# Editing a nanobody against ribosomal protein uL18

The nanobody covers a stretch of β-sheet and its adjoining loops on bacterial uL18, a protein of the large ribosomal subunit. This surface mixes exposed tyrosine, leucine and methionine side chains with polar groups available for hydrogen bonding.

Target: MSQIDKAARRQKIKARSRATVHGNATRPRLCVYRSLSQIYAQLIDDESGKTLMAVSTMSKDNAGLQGSKSERSAAVGKQLAEKAIAQGISNVVFDRNGFRYHGRIKALADGAREAGLIF

Starting binder: EVQLVESGGGLVQAGGSLRLSCAASGFTVSSGEMDWYRQAPGKQRVVVASISPRGSPDYSNSVKGRFTISRDNAKNTVYLQMNSLKPEDTAVYYCAAIVLDDVTQRWNRYWGQGTQVTVSS

Co-folded model of the target and the binder:
Amino acid sequence: MSQIDKAARRQKIKARSRATVHGNATRPRLCVYRSLSQIYAQLIDDESGKTLMAVSTMSKDNAGLQGSKSERSAAVGKQLAEKAIAQGISNVVFDRNGFRYHGRIKALADGAREAGLIF
Amino acid sequence: EVQLVESGGGLVQAGGSLRLSCAASGFTVSSGEMDWYRQAPGKQRVVVASISPRGSPDYSNSVKGRFTISRDNAKNTVYLQMNSLKPEDTAVYYCAAIVLDDVTQRWNRYWGQGTQVTVSS
Repeated sequence: MSQIDKAARRQKIKARSRATVHGNATRPRLCVYRSLSQIYAQLIDDESGKTLMAVSTMSKDNAGLQGSKSERSAAVGKQLAEKAIAQGISNVVFDRNGFRYHGRIKALADGAREAGLIF
Repeated sequence: EVQLVESGGGLVQAGGSLRLSCAASGFTVSSGEMDWYRQAPGKQRVVVASISPRGSPDYSNSVKGRFTISRDNAKNTVYLQMNSLKPEDTAVYYCAAIVLDDVTQRWNRYWGQGTQVTVSS
């Protein structure tokens, strides 16, 4: 284990997450990542390796987004769900990406469900 | 190719100061989220400071009031000014970036190689 470089280590972490969660084009994987100040959500088709859509507090459309980190996370969840539903995607597989289901992660998921995303 | 190179680590006495630098290439530091993480011996890597594209800083409770993250867009460099250092600040410090890949429309996280900070009592 001593010879894994940083790029290989990050890929190994991603592989372990995907071993428990898998998405496709009709039921993509809702992958969530949380940094100190931001939250990132993506719908991923693991069969093609493509990201179908992505929304984040970093997105240009969210430059004026107000509220607490949790409130902004819920808004990101709602936006992702609205974009997904507009493109005919209503069912996803939720991937916490190793984060615990509470706080900003829960807020994002709640916002997505409120907007009609099923998972 | 995105690259991050940290520098400025070293040995310092408790109560002292250090300034870390993170030189970035392959993207503009104001276009992504820039973070400082640290990893103490035997512990998990944890974030200590962030700066948004708009220049808004955020800090973990353990360093708030002692550390300051800043950015020099002309040099494409992010800094961590660490004041009032304590032995528990001893760690490898990593610069990280989260950047949108325009081709894939995917947010990617990149890491530097790290710089050692050792605070002696």

All structures and binding outcomes here are computed predictions, not measurements. Numbering is sequential along each chain and follows no antibody scheme. Each variant edits the incumbent, the best binder so far.

## S50W + R54Y + R109V

Binder Ser50, in CDR2, rests against target Leu36, while its loop neighbor Arg54 has no steady partner. In CDR3, Arg109 lies against target Tyr33 and hydrogen-bonds to it. If these edits are made, the binder is predicted to bind worse.

No reliable pose emerges. Crowding by tryptophan or valine's lack of a hydrogen-bonding side chain could be responsible.

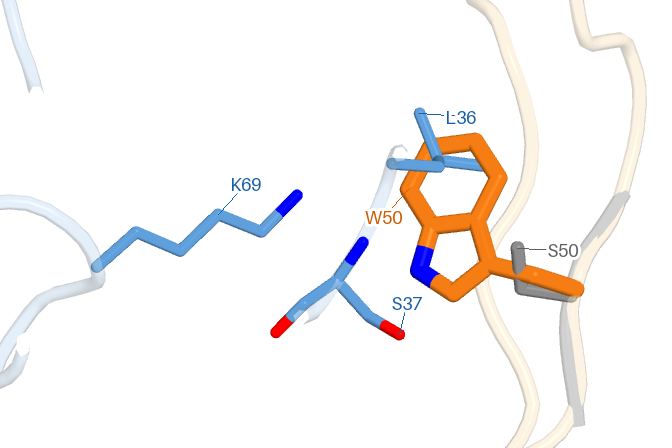
S50W is overlaid on the earlier pose near target Leu36, Ser37 and Lys69, with the old side chain gray, the new one orange and target residues blue. Only one of the repeated predictions is pictured each time, with dashes for its possible hydrogen bonds; the discussion ignores those that don't recur across predictions.

## L100W

Leu100, in the binder's CDR3, makes no lasting target contact. The sequence containing L100W is predicted to bind more tightly and becomes the incumbent.

Trp100 reaches target Ala54, and binder Trp107 gains a backbone hydrogen bond to target Gln42. The broad indole probably fills space that leucine leaves open, settling CDR3 against the sheet.

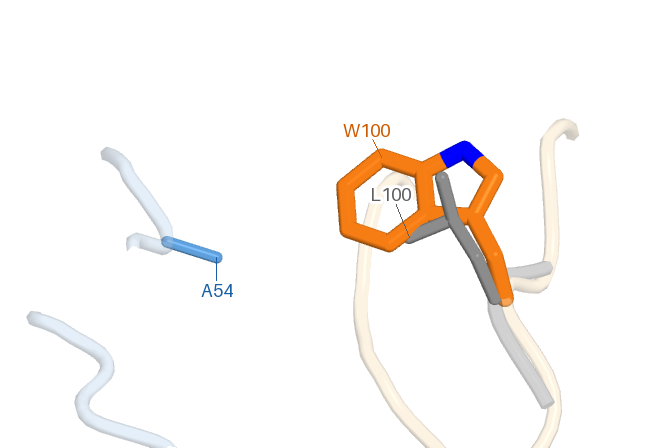
L100W is shown beside target Ala54.

## E33T + R106Q

In CDR1, Glu33 hydrogen-bonds to target Ser35 and Tyr40 and touches Gln38 and Met58. Arg106, in CDR3, lies against target Thr51. Versus the incumbent, this variant is predicted to bind far worse.

Its placement is uncertain. Threonine may be too short to bridge glutamate's two partners, though the glutamine edit could also contribute.

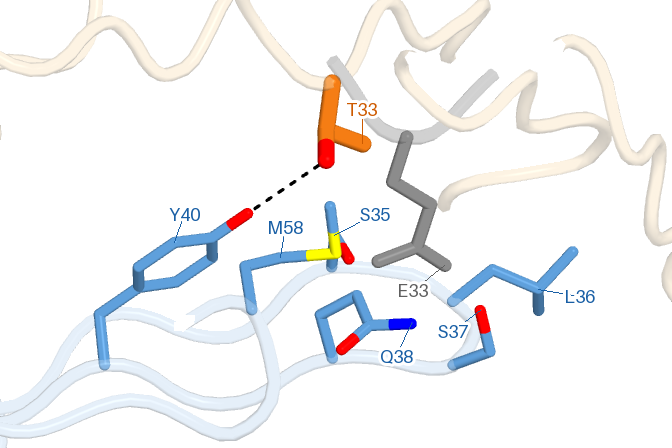
E33T is shown with target Ser35, Gln38, Tyr40 and Met58.

## S50R + R106Y + R109V

Binder Ser50, Arg106 and Arg109 contact target Leu36, Thr51 and Tyr33, respectively. If all three are replaced, binding is expected to be far worse.

No dependable complex is modelled. Three separate contact points change together, so the cost cannot be assigned to one.

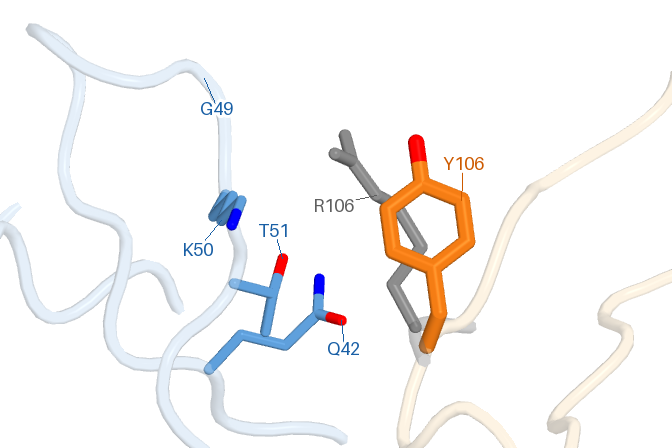
R106Y is overlaid on the earlier pose near target Gln42, Gly49 and Thr51.

## E33M + D58G

Binder Glu33 bonds to target Ser35 and Tyr40. Asp58, in CDR2, touches target Leu36 and forms a salt bridge with Lys69. The sequence containing both edits is predicted to bind far more loosely.

It finds no convincing pose. Methionine has length but lacks glutamate's hydrogen-bonding oxygens, a plausible cause, while glycine may also loosen CDR2.

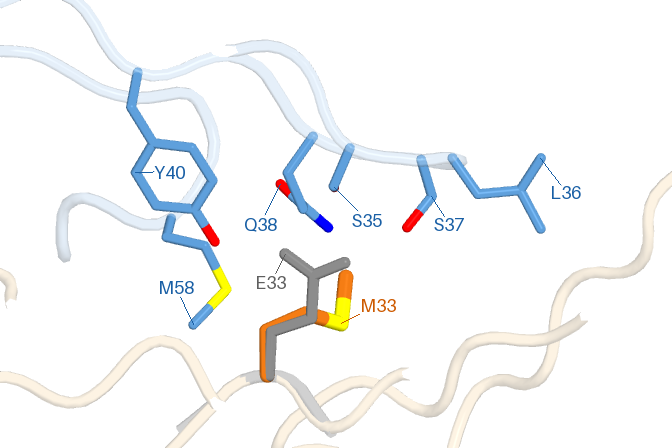
E33M is overlaid on the earlier pose near target Ser35, Gln38 and Tyr40.

## W100Y + R106Y

In CDR3, Trp100 touches target Ala54 and Arg106 touches target Thr51. Against the incumbent, the double tyrosine variant binds worse in the prediction.

The pose shifts. Tyr100 meets target Met58 and Ser59, while Tyr106 bonds to the backbone of target Thr51 and contacts Thr51, Met53 and Ala54. Binder Trp107 trades target Ser56 and Met58 for packing against Tyr33 and Gln42, losing its backbone hydrogen bond. The new contacts apparently do not repay that displacement.

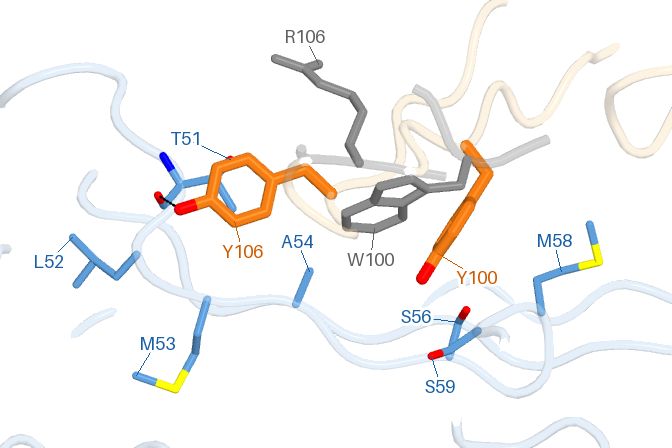
W100Y + R106Y is shown with target Thr51, Met53, Ala54, Met58 and Ser59.

## W107L

Trp107, in CDR3, spans target Tyr40, Ser56 and Met58 and makes a backbone hydrogen bond to Gln42. If it becomes leucine, predicted binding is far worse.

This edit alone leaves no trustworthy pose. Leucine is also hydrophobic, so the indole's large, flat surface is probably what suits this part of the sheet.

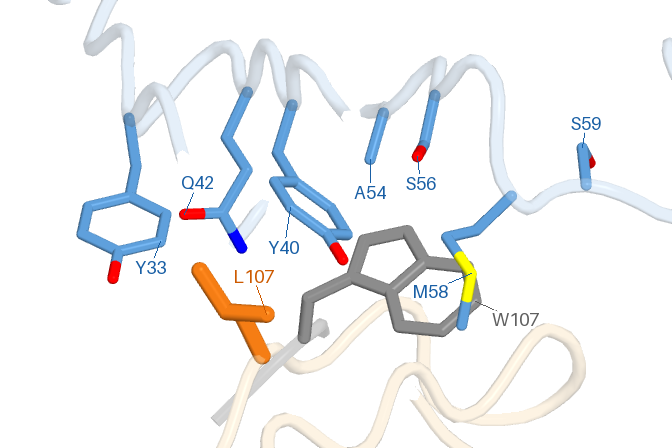
W107L is shown with target Tyr40, Gln42, Ser56 and Met58.

## I98F + W100I

Ile98, in CDR3, sits against target Tyr33 and Tyr40, and binder Trp100 covers target Ala54. The sequence with these edits is computed to bind more loosely.

Phe98 keeps both tyrosine contacts, but the pose moves and Ile100 meets target Met58. Binder Glu33 adds a hydrogen bond to target Ser37. Binder Trp107 now leans on target Gln42, losing its bond there and its contacts with Ser56 and Met58. Disturbing that tryptophan may again be the cost.

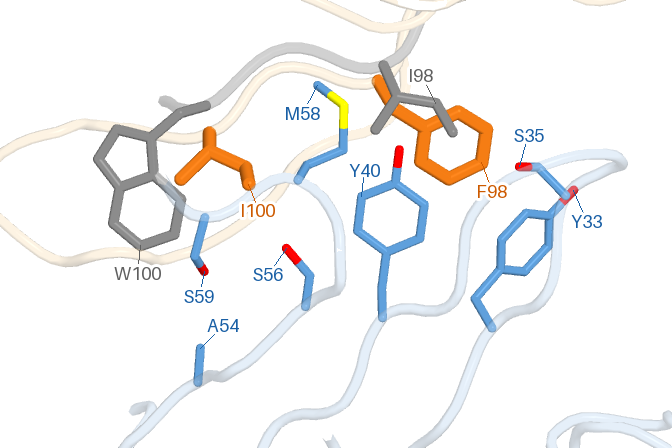
I98F + W100I is shown with target Tyr33, Tyr40, Ala54 and Met58.

## D35G + R109K

Asp35, in CDR1, only grazes target Ser35, while binder Arg109 packs and bonds with target Tyr33. The variant is predicted to bind about as well as the incumbent, which stays.

Gly35 has no stable contact, and Lys109 reproduces both interactions with the tyrosine, probably because it also offers a long chain ending in a hydrogen-bond donor.

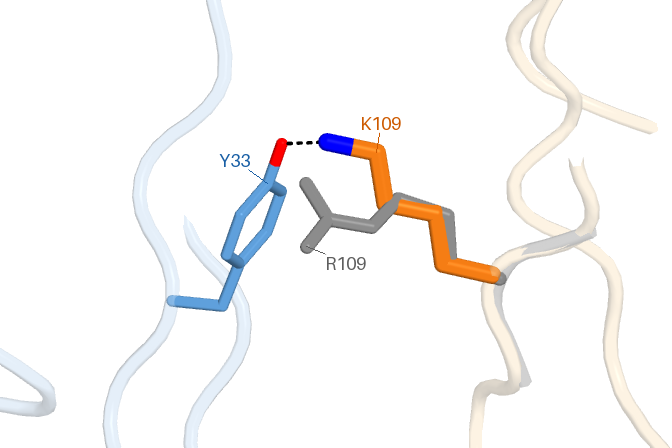
R109K is shown beside target Tyr33, with the old binder overlaid on the new pose.

## D58A + R106K

Binder Asp58 touches target Leu36 and pairs with Lys69, and binder Arg106 rests on target Thr51. If both edits are made, the binder is expected to bind about equally well, so neither is kept.

Ala58 and Lys106 preserve the packing. The salt bridge disappears, suggesting that it contributes little, as is common for charge pairs exposed to water.

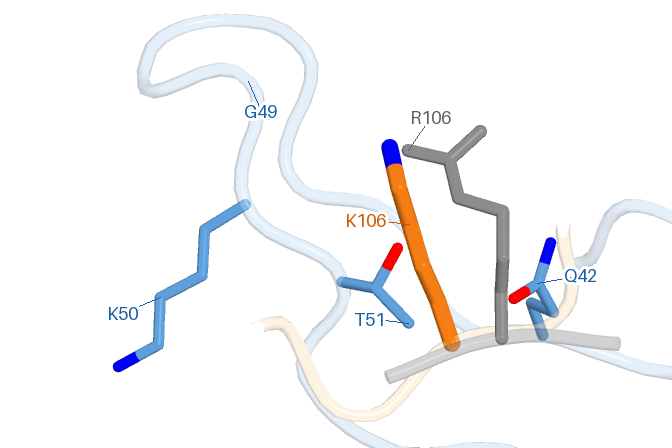
R106K is shown with target Gln42, Gly49 and Thr51.

## I98V

Binder Ile98 contacts target Tyr33 and Tyr40. The sequence containing I98V binds with essentially unchanged predicted tightness, and the incumbent stands.

Valine still reaches both rings, so isoleucine's extra carbon appears dispensable.

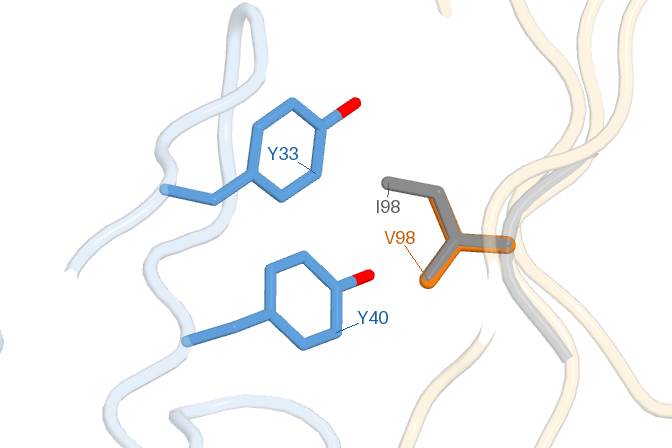
I98V is shown with target Tyr33 and Tyr40, with the old binder overlaid on the new pose.

## D35Y + S50L + D58F

Binder Asp35 brushes target Ser35. Binder Ser50 and Asp58 both touch target Leu36, and the latter pairs with target Lys69. Versus the incumbent, modelled binding is far worse.

No clear binding mode remains. Although leucine might seem to invite hydrophobic partners, three larger side chains probably crowd this target loop.

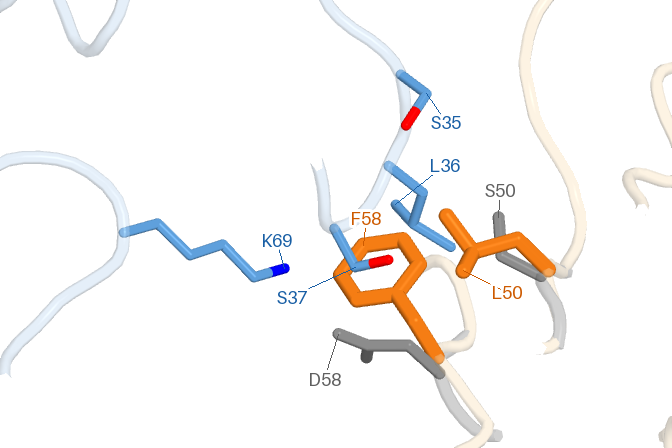
S50L + D58F is overlaid on the earlier pose near target Ser35, Leu36 and Lys69.

## S50F + D58E + R106H

Binder Ser50 and Asp58 share target Leu36, with Asp58 also reaching target Lys69, while binder Arg106 meets target Thr51. With these edits, the binder is predicted to bind far worse.

The pose is unresolved. Glutamate preserves the charge, so suspicion falls more on the bulky phenylalanine or the histidine, though neither is isolated here.

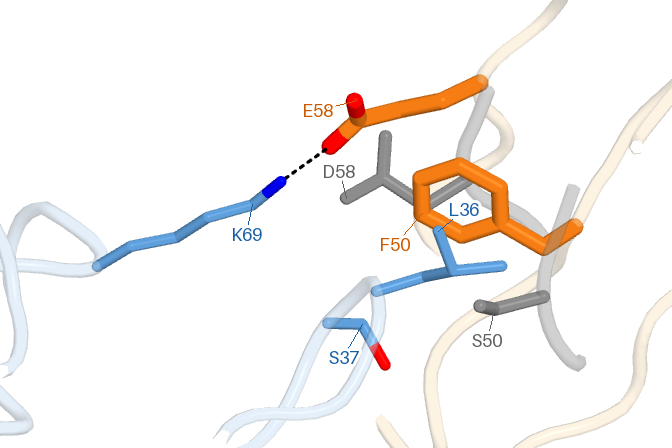
S50F + D58E is shown with target Leu36, Ser37 and Lys69.

## R106H

Binder Arg106 lies along target Thr51. The sequence containing only R106H is predicted to bind more loosely.

His106 keeps that contact and adds a hydrogen bond to the threonine, so the contacts do not explain the decline.

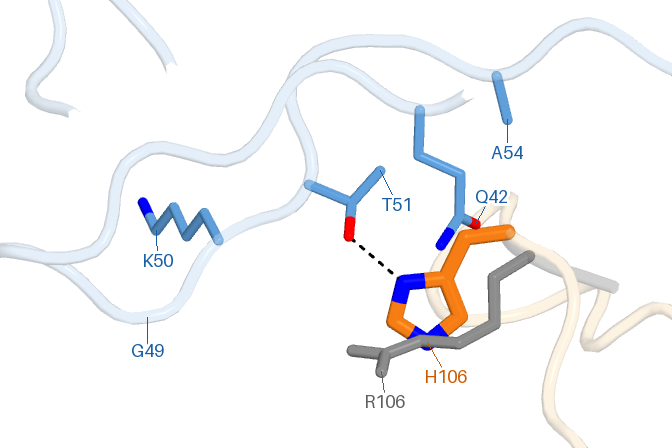
R106H is shown with target Gln42, Gly49, Thr51 and Ala54.

## S52D + R109W

Ser52, in CDR2, has no consistent partner, and binder Arg109 packs and bonds with target Tyr33. This variant is predicted to bind better than the incumbent and replaces it.

Asp52 just brushes target Gln38. Trp109 gives up the hydrogen bond but covers both target Tyr33 and Tyr40. Broader aromatic packing may explain the gain, although the two edits are not separated.

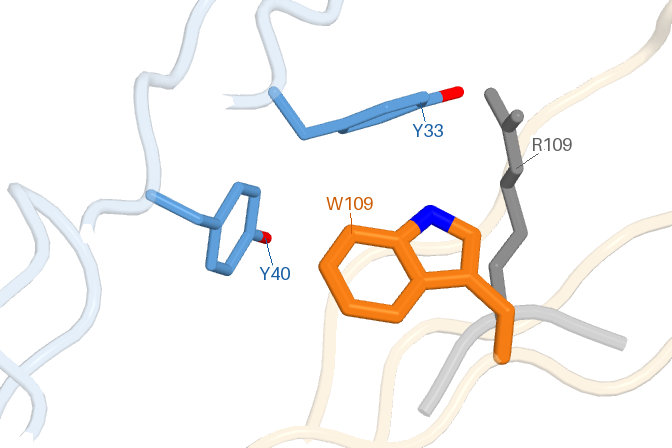
R109W is shown with target Tyr33 and Tyr40.

## E33L + P53R + R106D

Binder Glu33 bonds to target Ser35 and Tyr40 and touches Gln38. Pro53, in CDR2, meets target Met58, and binder Arg106 meets target Thr51. If these edits are made, expected binding is far worse.

The binder cannot be placed reliably. Leucine's inability to make glutamate's hydrogen bonds, the loss of proline's rigidity and the charge reversal could each contribute.

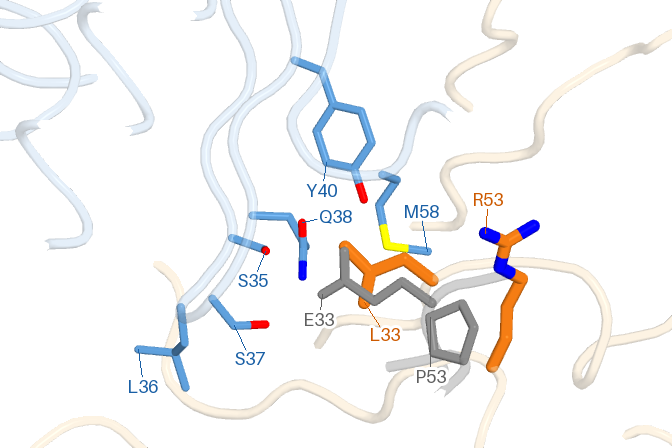
E33L + P53R is shown with target Ser35, Gln38, Tyr40 and Met58.

## S50K + D52S + W107M

Binder Ser50 touches target Leu36, binder Asp52 grazes target Gln38, and binder Trp107 engages target Tyr40, Gln42, Ser56 and Met58. The edited sequence is computed to bind far more loosely.

No credible pose results. Losing the indole is a likely cause, as with W107L, and lysine may add crowding.

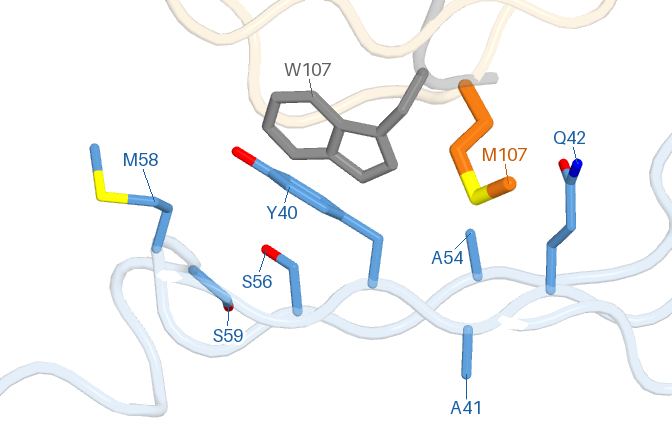
W107M is shown with target Tyr40, Gln42, Ser56 and Met58.

## S31T + E33Q + W109R

In CDR1, Ser31 has no steady contact, while Glu33 bonds to target Ser35 and Tyr40 and touches Gln38. Binder Trp109 covers target Tyr33 and Tyr40. Versus the incumbent, this variant is predicted to bind better, and all three edits are kept.

Thr31 remains unengaged. Gln33 retains both hydrogen bonds and now also packs against both partners, while Arg109 touches target Tyr33 and bonds to the backbone of Arg34. As the pose shifts, binder Ser50 bonds to the backbone of target Leu36, and binder Asp52 bonds to target Gln38 and touches Met58. The binder's framework Tyr37 loses its bond to target Tyr33, and binder Trp107 leaves target Met58. A neutral amide may be easier to bury than a carboxylate, but no single edit can take the credit.

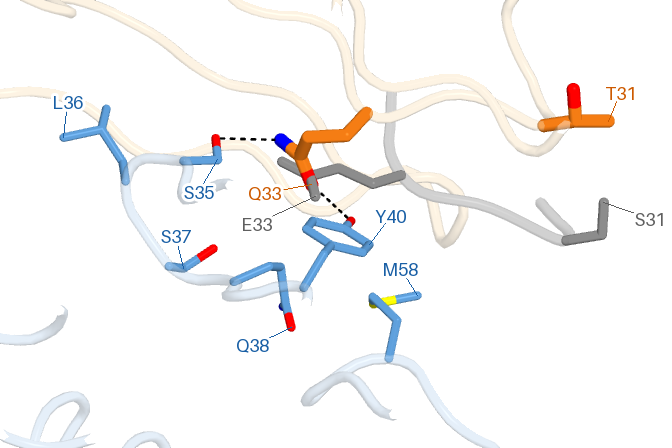
S31T + E33Q is shown with target Ser35, Gln38 and Tyr40.

## S31T + E33Q + S52D + L100W

These net edits give the best design overall, predicted to bind far better than the start, with a confidently modelled interface.

Final binder: EVQLVESGGGLVQAGGSLRLSCAASGFTVSTGQMDWYRQAPGKQRVVVASIDPRGSPDYSNSVKGRFTISRDNAKNTVYLQMNSLKPEDTAVYYCAAIVWDDVTQRWNRYWGQGTQVTVSS

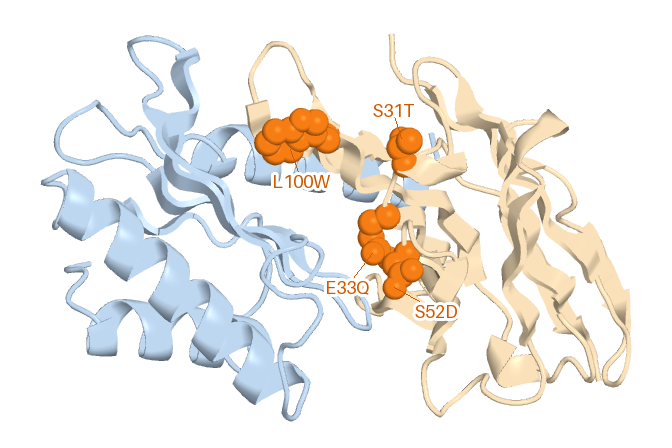
The final complex shows the target in pale blue and the binder in pale orange, with side chains that differ from the start as orange spheres.

## What this target wants from a binder

The predictions favor large aromatics in CDR3 against the sheet. Binder Trp107 is central, covering target Tyr33, Tyr40, Gln42 and Ala54 through Ser56, supported by binder Trp100 on target Ala54. Binder position 98 accepts isoleucine or valine. At 109, arginine, lysine and tryptophan all maintain contact with target Tyr33. At 106, arginine or lysine is favored against target Thr51, even though Arg106 ends up near the like charge of target Arg29.

Around the target loop from Ser35 to Gln38, the predictions favor polar partners: glutamine or glutamate at binder position 33, a small serine at 50 and, in the best design, aspartate at 52. The salt bridge from binder Asp58 appears optional.

The predictions argue most directly against shrinking Trp107 or placing histidine at 106. They also disfavor bulk at binder position 50 and short or nonpolar side chains at 33, although that evidence comes only from combined edits.